# Reshaping a minibinder for N-acetylglucosamine-6-phosphate deacetylase

The target, N-acetylglucosamine-6-phosphate deacetylase from Bacillota: MKGFKNVKAYVEGKGVITTDIGIENGKIAFIQENSGKITEPFNVKEGEIVVPGFIDEHIHGAMGSDAMDGTTEALNVIAKAVASEGTTGFLATTMTQSPENILKAMGAVKEYVEKDVDEGAKVLGIHLEGPFISVKHVGAQPIQYVAKPEVETFDKYNKASGGNIKIVSLAPEVEGADELIRHLAAIGVTASAGHTDAGYNEMSHAIESGLKNVTHTYNAQKPLHHREVGTVGSAMLFDELRCEAICDTIHLSVPAIKLLIKNKPHDKFVLITDSMRAKHLPDGVSELGGQEVFVKNGEARLKDGTLAGSILKMNHAVKNVVEKCGVSFTDAIDFATINPAKSLGLEDKIGSIKTGKNADFAVLDKDFNVTLTVRNGKTIFAK

The starting 63-residue binder: MDYSIFDAKELRLILQKPWKFQKDTMTPEYRAEVERLARELRAGDDPDVRRAAAELLEAMAAH

This is the structural model for those sequences.
């Protein structure tokens, strides 16, 4: 039987234990110490730890490709590239753009998902980030394409996607947003507050309407103030909200990351990359949302200095929160595995090592380098 | 990055678009690797990929 023999593994409900893991038909068949059944073991070195495959719910691109490129080839390039980071599943994340460009991106994801390509990480669906955002907090989003939140517009995009939109980032305070949030809740699509000027009252109301998430918390949001807690204060205050965070120590300082983690229930903090096409490429000029981006010293910035996505790798986000923010190894793994799986309603199938779940794994050395990534029992990256 | 995990059409994407943006900032080592991969694609089986690779090599030689 194919699997892991005598490995350290982070197993759901048991912490890091030494065990065999058997794989059959792309699923975890058993977890048992000294099983005697593993005849085709994966190569895992002493000191390495087997964890669930990482899930990235917010990523625009990697290795020169972007979800907005609107081709299945671009999606496959991204899927293969992020496998080297330990990622086994991700949401292809779009930008504020023309309706034509968004529809093209939707169609490409529909086609790619239907093919069920097994060469890289799985595209789990789409994170529609924009166009339903606030002009006050566009960040790197092209302001000329910002659009009014409308159910009919969303439904057109979702139909073109084949029903693959899983998360929508929107500004709850803009006209039309409340109706859209209620619609998303009714059809099981997650509404996320991002690129927003929403304060406490708007956030409280949006939660009543079905808002569940906060997009890249702190960034492009109304800040915390002692007489108006803003989007940032509301993210910390409301336990219902799942908070994305870009933990590259560039988008957020270490104290800001620590403060957010301290104020969120364990299952309500999610690591994301928010990476753009320059990830895995050398420094230089790149592009995001039709704008030139200058990549230098780990930072992706527009000409005016505005951060324009990241070049963060998911294993580096995990490393940063463990080594710089004092987060335990197992908590940090949860932030990149079971927590995003729950955000997507997929925790019965992915996000942890448990009998009956998909055989999705990353293998980490002591420095958080990924040496092996496995999806559905198939190697998709080996160092 | 280990480029061997990408097929010829994927390598075409990886080489073409980043070259457009990064031609002035490539290290000699990275430039040499891009040239090597482009020559392999030019010698391959797909006519569209061969043509794109030849165009890239011509652009690199002129730069």
């Amino acid at each position: 039987m194919k699997g892991f023999k005598n490995v350290k593994a982070y197993v759901e409900g048991k912490g890091v234990i030494t065990t065999d893991i058997g794989i059959e038909n792309g699923k975890i068949a058993f977890i048992q110490e000294n099983s005697g059944k593993i005849t085709e073991p994966f190569n895992v070195k002493e000191g390495e730890i087997v964890v669930p495959g990482f899930i990235d719910e917010h990523i625009h691109g990697a290795m020169g490709s972007d979800a907005m490129d609107g081709t299945t080839e671009a999606l496959n390039v991204i899927a293969k590239a992020v496998a080297s980071e330990g990622t086994t599943g991700f949401l292809a994340t779009t930008m504020t753009q023309s309706p034509e460009n968004i529809l093209k991106a939707m169609g490409a994801v529909k086609e790619y998902v239907e093919k069920d390509v097994d060469e890289g990480a799985k595209v789990l669906g789409i994170h529609l980030e924009g166009p339903f955002i606030s002009v006050k907090h566009v960040g790197a989003q092209p302001i000329q394409y910002v659009a009014k939140p409308e159910v009919e517009t969303f439904d057109k995009y979702n139909k073109a996607s084949g029903g693959n939109i899983k998360i929508v980032s929107l500004a709850p305070e803009v006209e039309g947003a409340d109706e859209l949030i209620r619609h998303l809740a009714a059809i099981g699509v997650t509404a996320s507050a991002g690129h927003t000027d929403a304060g406490y009252n708007e956030m409280s109301h949006a939660i009543e309407s079905g808002l569940k998430n906060v997009t890249h918390t702190y960034n492009a949001q109304k800040p915390l103030h002692h007489r108006e807690v803003g989007t940032v204060g509301s993210a910390m205050l409301f336990d219902e909200l799942r908070c994305e965070a870009i933990c590259d120590t560039i988008h957020l300082s270490v104290p800001a990351i620590k403060l957010l983690i301290k104020n969120k229930p364990h299952d309500k903090f999610v690591l994301i990359t928010d990476s753009m096409r320059a990830k895995h490429l050398p420094d230089g000029v790149s592009e995001l949302g039709g704008q030139e981006v200058f990549v230098k010293n780990g930072e992706a910035r527009l000409k005016d200095g505005t951060l324009a996505g990241s070049i963060l790798k998911m294993n580096h986000a995990v490393k940063n929160v463990v080594e710089k923010c004092g987060v335990s190894f197992t908590d940090a793994i949860d932030f990149a595995t079971i927590n995003p799986a729950k955000s997507l309603g997929l925790e019965d199938k992915i996000g942890s090592i448990k009998t009956g779940k998909n055989a999705d794994f990353a293998v980490l050395d002591k420095d958080f380098n990924v040496t092996l990534t496995v999806r559905n029992g198939k190697t998709i990256f080996a160092k | 990055m280990d480029y061997s995990i990408f097929d010829a059409k994927e390598l075409r994407l990886i080489l073409q678009k980043p070259w457009k943006f990064q031609k002035d900032t490539m290290t000699p080592e990275y430039r040499a690797e891009v040239e090597r991969l482009a020559r392999e694609l030019r010698a391959g089986d797909d006519p569209d990929v061969r043509r794109a690779a030849a165009e890239l090599l011509e652009a690199m030689a002129a730069h």

The site spans the target's Met63 loop, a helix bearing Val77 and Lys80, and a loop and strand running from Arg277 to Glu287. The binder meets it mainly with its N-terminal loop and first helix. Below, residues numbered 30 or lower are the binder's, and all others are the target's.

None of these binders has been made or tested; structures and outcomes alike are computed. Each design is built from and compared with the baseline, the best design so far.

## Lys17→Ser

Lys17 forms a salt bridge with the target's Asp69 but also lies against the positive Arg277. What happens when a small, neutral serine replaces it?

Prediction: The design ranks better and becomes the baseline. Ser17 only grazes Gly64 and Leu281, and Gln22 loses its hydrogen bond to the Pro282 backbone. Relief from charge repulsion probably outweighs the lost bonds.

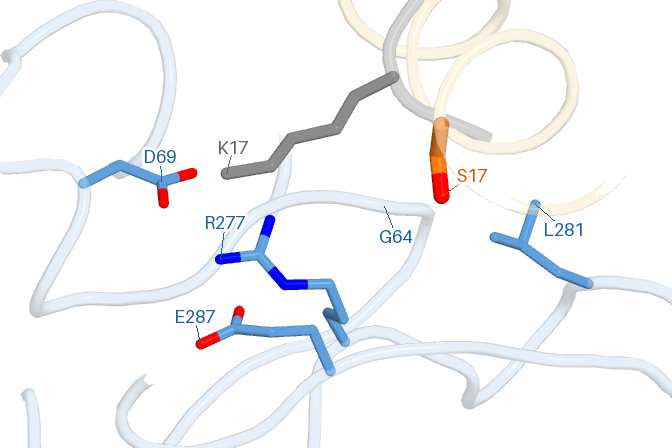
Lys17→Ser near Asp69 and Arg277, with the old side chain gray, the new one orange and target residues blue. The close-ups each come from a single predicted structure, whose polar contacts are dashed; the description keeps to bonds found in a majority of the models.

## Tyr3→His, Glu10→Arg, Leu13→Tyr and Phe21→Ile

Tyr3 rests on Met63, Leu13 on Glu73, and Phe21 on the Val285–Glu287 strand. Glu10 hydrogen-bonds to Asn76 and pairs with Lys80. How does replacing all four fare?

Prediction: It ranks far worse, with no reliable binding pose, and the baseline stays. A positive arginine facing Lys80 is a plausible liability, but no single mutation can be blamed.

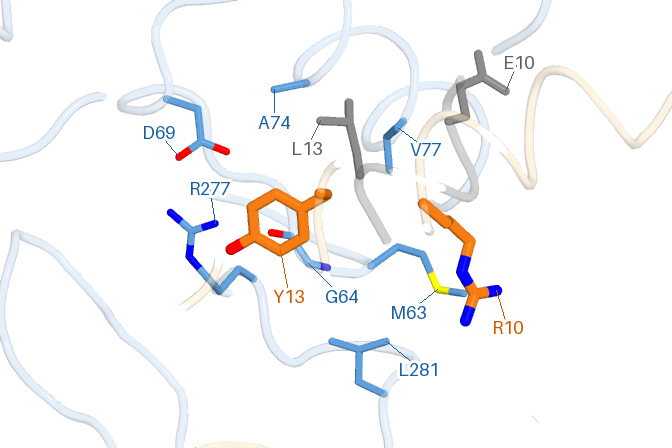
Glu10→Arg and Leu13→Tyr overlaid on the baseline pose, near Met63, Asp69 and Val77.

## Met1→Val

Met1 lies against the target's Met63 and His280. What does a shorter, branched side chain do here?

Prediction: Valine is disfavored by the calculation, so Met1 stays. Val1 keeps Met63 but loses His280, suggesting that methionine's reach is useful.

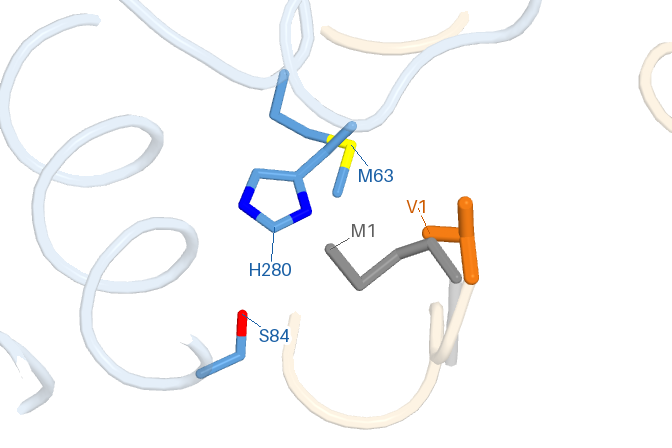
Met1→Val beside Met63 and His280.

## Ile5→Met, Leu13→Tyr, Phe21→Thr and Tyr30→Leu

Ile5 sits near Lys80, Leu13 touches Glu73, Phe21 lies along the strand, and Tyr30 meets Pro282. How does the interface respond?

Prediction: This combination ranks far lower and is dropped. The calculation cannot place it with confidence, so contacts offer no explanation, though threonine has much less nonpolar surface than Phe21.

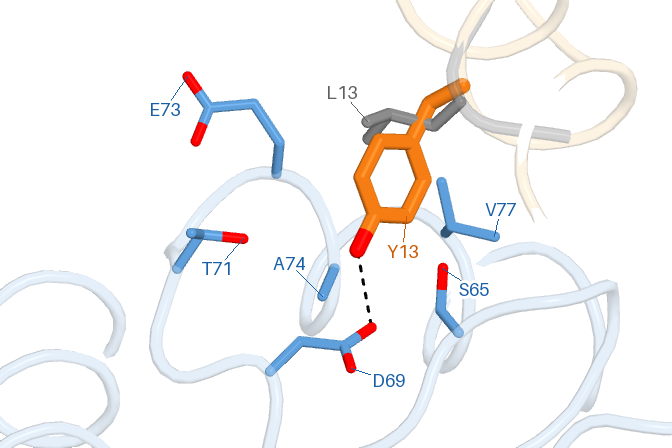
Leu13→Tyr near Glu73, Ala74 and Val77.

## Tyr3→Val, Phe6→Leu, Asp7→Thr and Phe21→Asn

Phe6 nestles among Met63, Val77, Lys80 and Ala81. Tyr3 also touches Met63, Asp7 brushes Lys80, and Phe21 covers the strand. What follows from exchanging them together?

Prediction: The calculation strongly disfavors the design and finds no dependable pose; the baseline holds. Removing three aromatic rings may cost too much packing, although their separate roles remain unresolved.

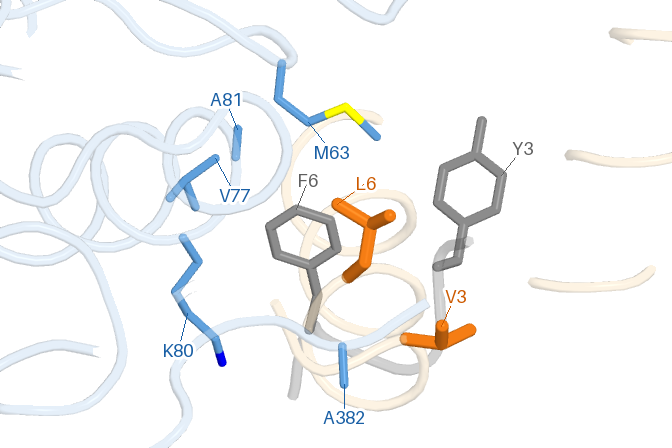
Phe6→Leu and Tyr3→Val overlaid on the baseline pose, near Met63, Val77 and Ala81.

## Glu10→Asp

Besides bonding with Asn76 and Lys80, Glu10 touches Val77 and sits close to the negative Glu119. What if its charge rides on a shorter side chain?

Prediction: Aspartate ranks higher and is carried forward. Asp10 keeps the Lys80 salt bridge and Val77 contact, drops the Asn76 bond, and avoids Glu119. Reduced repulsion may help, but this is uncertain, since Asp7 now approaches Glu119 and Phe6 slips off Val77.

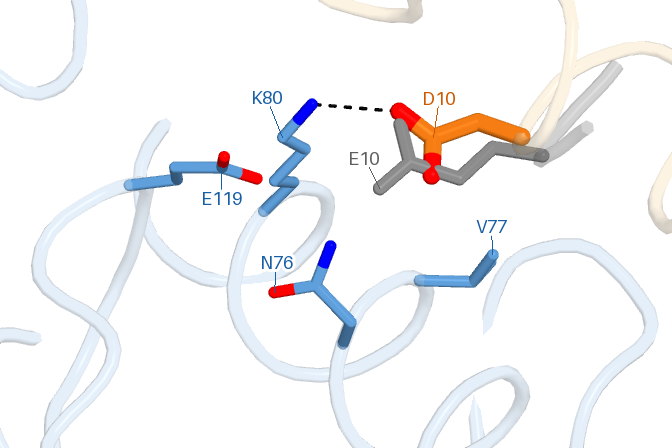
Glu10→Asp among Asn76, Val77, Lys80 and Glu119.

## Gln22→Arg

Gln22 lies against Gly284 and Val285 and hydrogen-bonds to the Val285 backbone. How does a longer, positively charged donor compare?

Prediction: On this baseline it ranks far worse, and glutamine is retained. No trustworthy pose emerges, leaving the cause unclear.

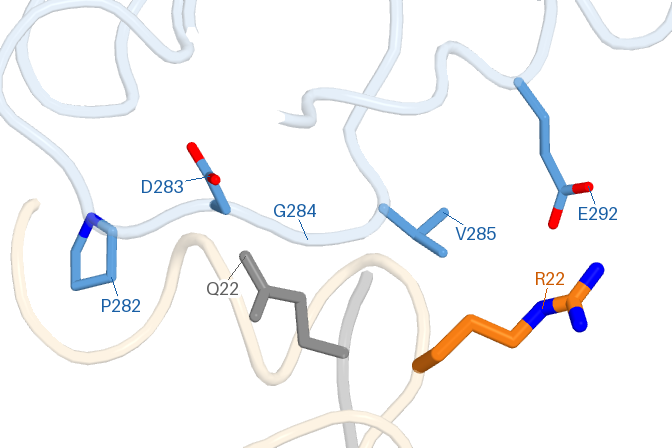
Gln22→Arg overlaid on the baseline pose, beside the Pro282–Val285 segment.

## Pro18→Phe, Phe21→Leu, Lys23→Arg and Thr25→Ser

Pro18 and Lys23 have no consistent target contact in the baseline, and Thr25 skims Val285. Phe21 presses on Arg277, Ser286 and Glu287. Where does this set rank?

Prediction: It is favored by the calculation, and all four mutations enter the baseline. Phe18 meets Pro282, Leu21 retains Arg277 and Ser286, and Arg23 and Ser25 make little or no contact. Asp10 hydrogen-bonds to Asn76, while Gln22 trades packing on Val285 for a Pro282 backbone bond. New ring packing could contribute, but the credit belongs to the group.

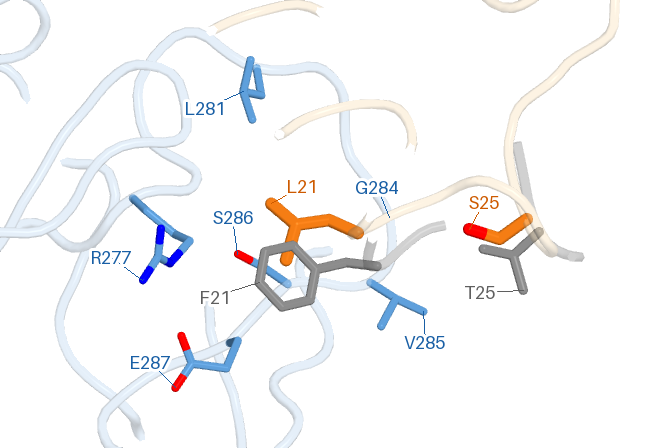
Phe21→Leu and Thr25→Ser near Arg277, Val285 and Ser286.

## Met1→Thr and Phe6→Tyr

Met1 touches Met63 and His280, while Phe6 occupies the patch formed by Met63, Val77, Lys80 and Ala81. What does introducing a hydroxyl at each position do?

Prediction: The pair ranks much lower, lacks a credible pose and is discarded. Burying tyrosine's hydroxyl in a largely nonpolar patch may be costly, as may shortening Met1; this design cannot separate the two.

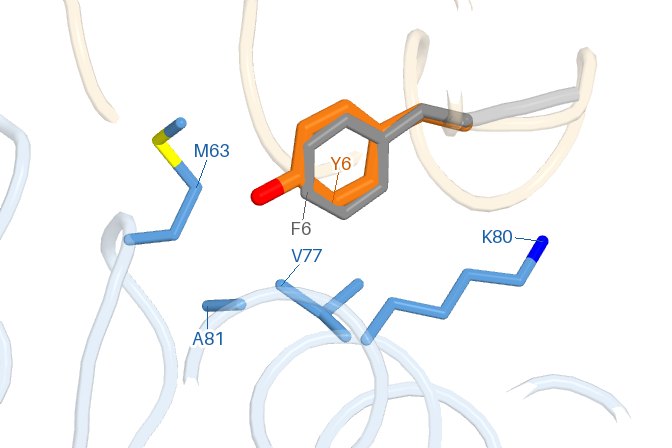
Phe6→Tyr among Met63, Val77, Lys80 and Ala81.

## Leu21→Asp

Leu21 rests against Arg277 and Ser286. How does a negative charge fare beside that arginine?

Prediction: Aspartate is strongly disfavored, so leucine remains. Asp21 touches Ser286 but loses Arg277 and forms no salt bridge. Despite its charge, the arginine seems to serve here as a packing surface.

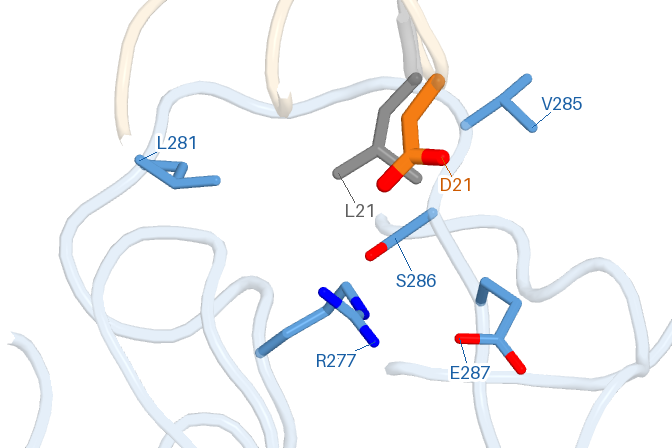
Leu21→Asp near Arg277, Ser286 and Glu287.

## Ile5→Asn

Ile5 now leans on the target's Phe381. What comes of swapping it for a polar amide?

Prediction: The design ranks higher and takes over as baseline. Asn5 hydrogen-bonds to the backbones of Lys80 and Ile380, probably anchoring the binder's loop in a way isoleucine's side chain cannot. Met1 also shifts from Met63 and His280 to Leu281 and Pro282.

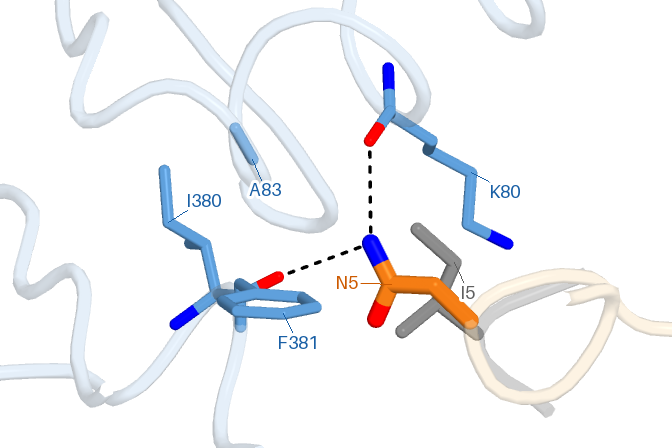
Ile5→Asn beside Lys80, Ile380 and Phe381.

## Leu13→Ile and Gln22→Arg

Leu13 touches Glu73; Gln22 lies on Gly284 and bonds to the Pro282 backbone. How do these mutations fare on the present baseline?

Prediction: Together they rank better, and both are kept. Ile13 adds Val77, and Met1 and Tyr3 regain Met63. Arg22 packs along Gly284 and Val285 and hydrogen-bonds to the backbones of Pro282, Asp283 and Val285, a natural role for a side chain rich in donors. Since arginine alone ranked far worse earlier, its effect appears to depend on Ile13 or the intervening mutations.

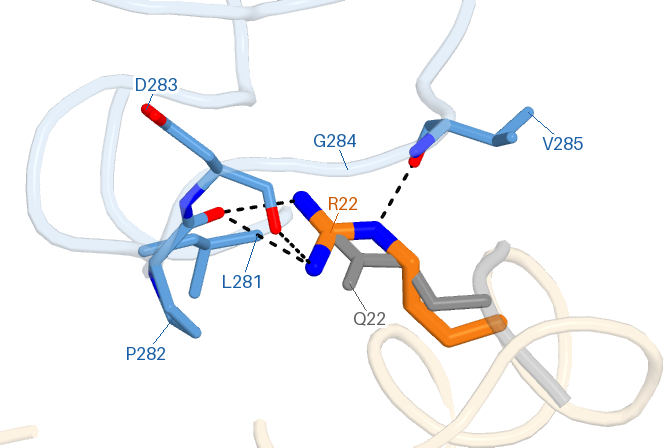
Gln22→Arg beside Pro282, Asp283, Gly284 and Val285.

## Phe18→Met

Phe18 covers Leu281 and Pro282. How does a flexible nonpolar chain compare with the ring?

Prediction: Methionine ranks lower, and Phe18 stays. Met18 keeps only Leu281, although Ser17 gains a bond to the Gly64 backbone and Arg22 reaches Leu281. A flat ring likely suits the proline better.

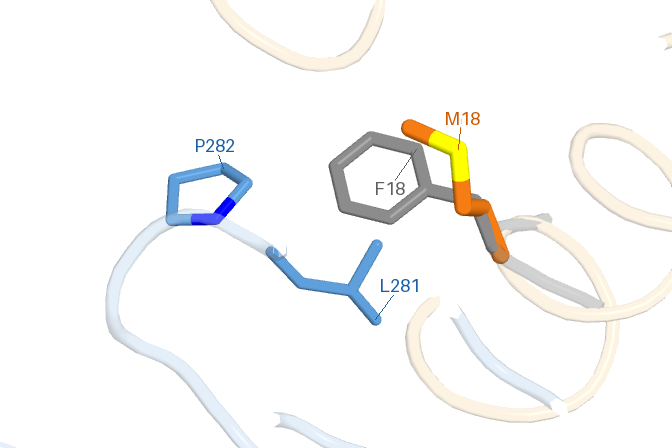
Phe18→Met beside Leu281 and Pro282.

## Leu21→Met

Leu21 still sits against Arg277 and Ser286. Does the shape of its nonpolar side chain matter?

Prediction: The design is disfavored and set aside. Met21 has the same partners, and Ser17 gains a Gly64 backbone bond, so the contacts do not explain the result. Immobilizing the more flexible methionine may cost more.

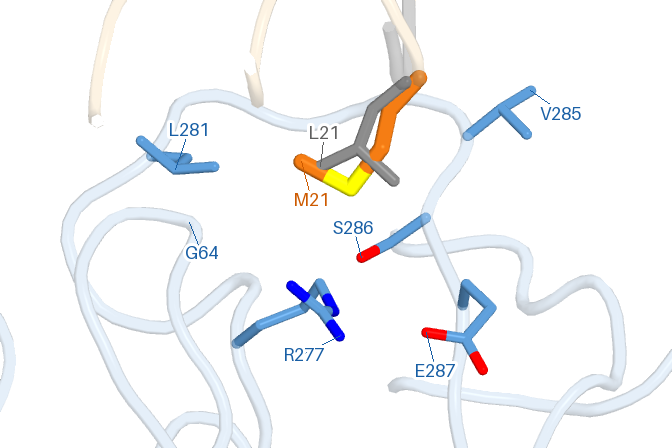
Leu21→Met near Arg277 and Ser286.

## Asp10→Ala

Asp10 hydrogen-bonds to Asn76 and forms a salt bridge with Lys80. What happens with helix-friendly alanine instead?

Prediction: It ranks far worse, leaving the baseline unchanged. Ala10 merely brushes Val77, while Met1 and Tyr3 lose Met63 and Phe6 loses Val77. The carboxylate apparently helps seat this whole end of the binder.

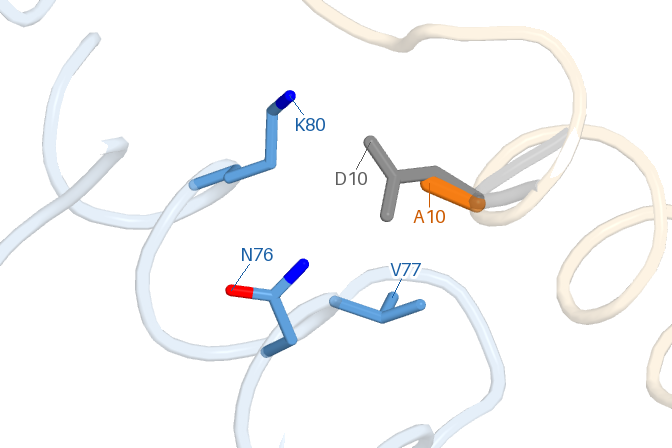
Asp10→Ala near Asn76, Val77 and Lys80.

## Tyr3→Phe and Asn5→Met

Tyr3 contacts Met63, and Asn5 touches Phe381 while bonding to the Lys80 and Ile380 backbones. What is the effect of making both less polar?

Prediction: The calculation strongly disfavors the pair, and neither is adopted. Met5 lies against Lys80 and Phe381 without those hydrogen bonds, Phe3 hardly reaches Met63, and Met1 loses it. The missing bonds are a likely cause, though Phe3 may contribute.

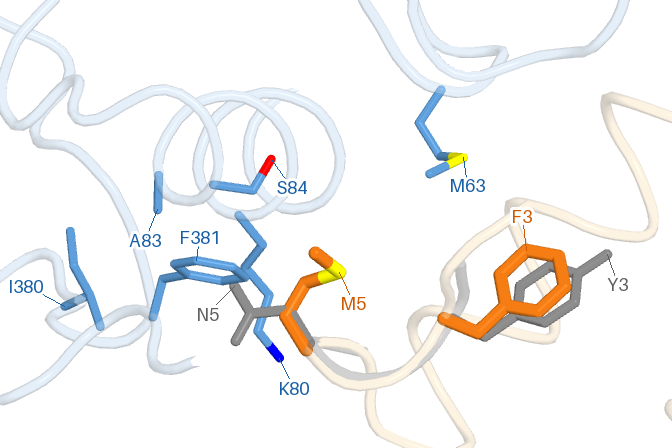
Asn5→Met and Tyr3→Phe near Met63, Lys80, Ile380 and Phe381.

## What this target wants from a binder

The best design is the baseline set by Leu13→Ile and Gln22→Arg. It ranks far above the start and has a confidently predicted interface.

Its sequence: MDYSNFDAKDLRIILQSFWKLRRDSMTPEYRAEVERLARELRAGDDPDVRRAAAELLEAMAAH

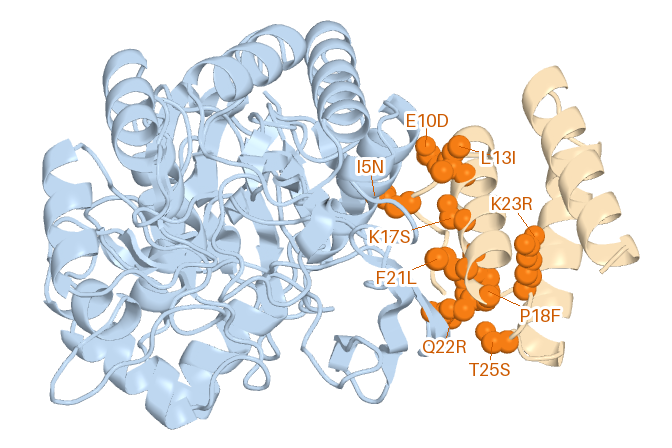
The final complex, with the target pale blue, the binder pale orange and side chains that differ from the start as orange spheres.

Around the target's Met63 and Val77, the predictions favor nonpolar packing from the binder's Met1, Tyr3, Phe6, Ile13 and Ile14, though only Met1 was varied alone. Near Lys80, they favor precise polar partners: a short acid at position 10 and an asparagine at 5 that reaches the target backbone.

Across the site, they favor a small neutral residue at 17, an aromatic ring at 18 over Leu281 and Pro282, and leucine at 21 against Arg277. Arginine at 22 bonds to the Pro282–Val285 backbone, but is favored only alongside other mutations.

The predictions argue against lysine at 17 beside Arg277, aspartate at 21, methionine at 18 or 21, shortening Met1 to valine, and removing the acid that pairs with Lys80.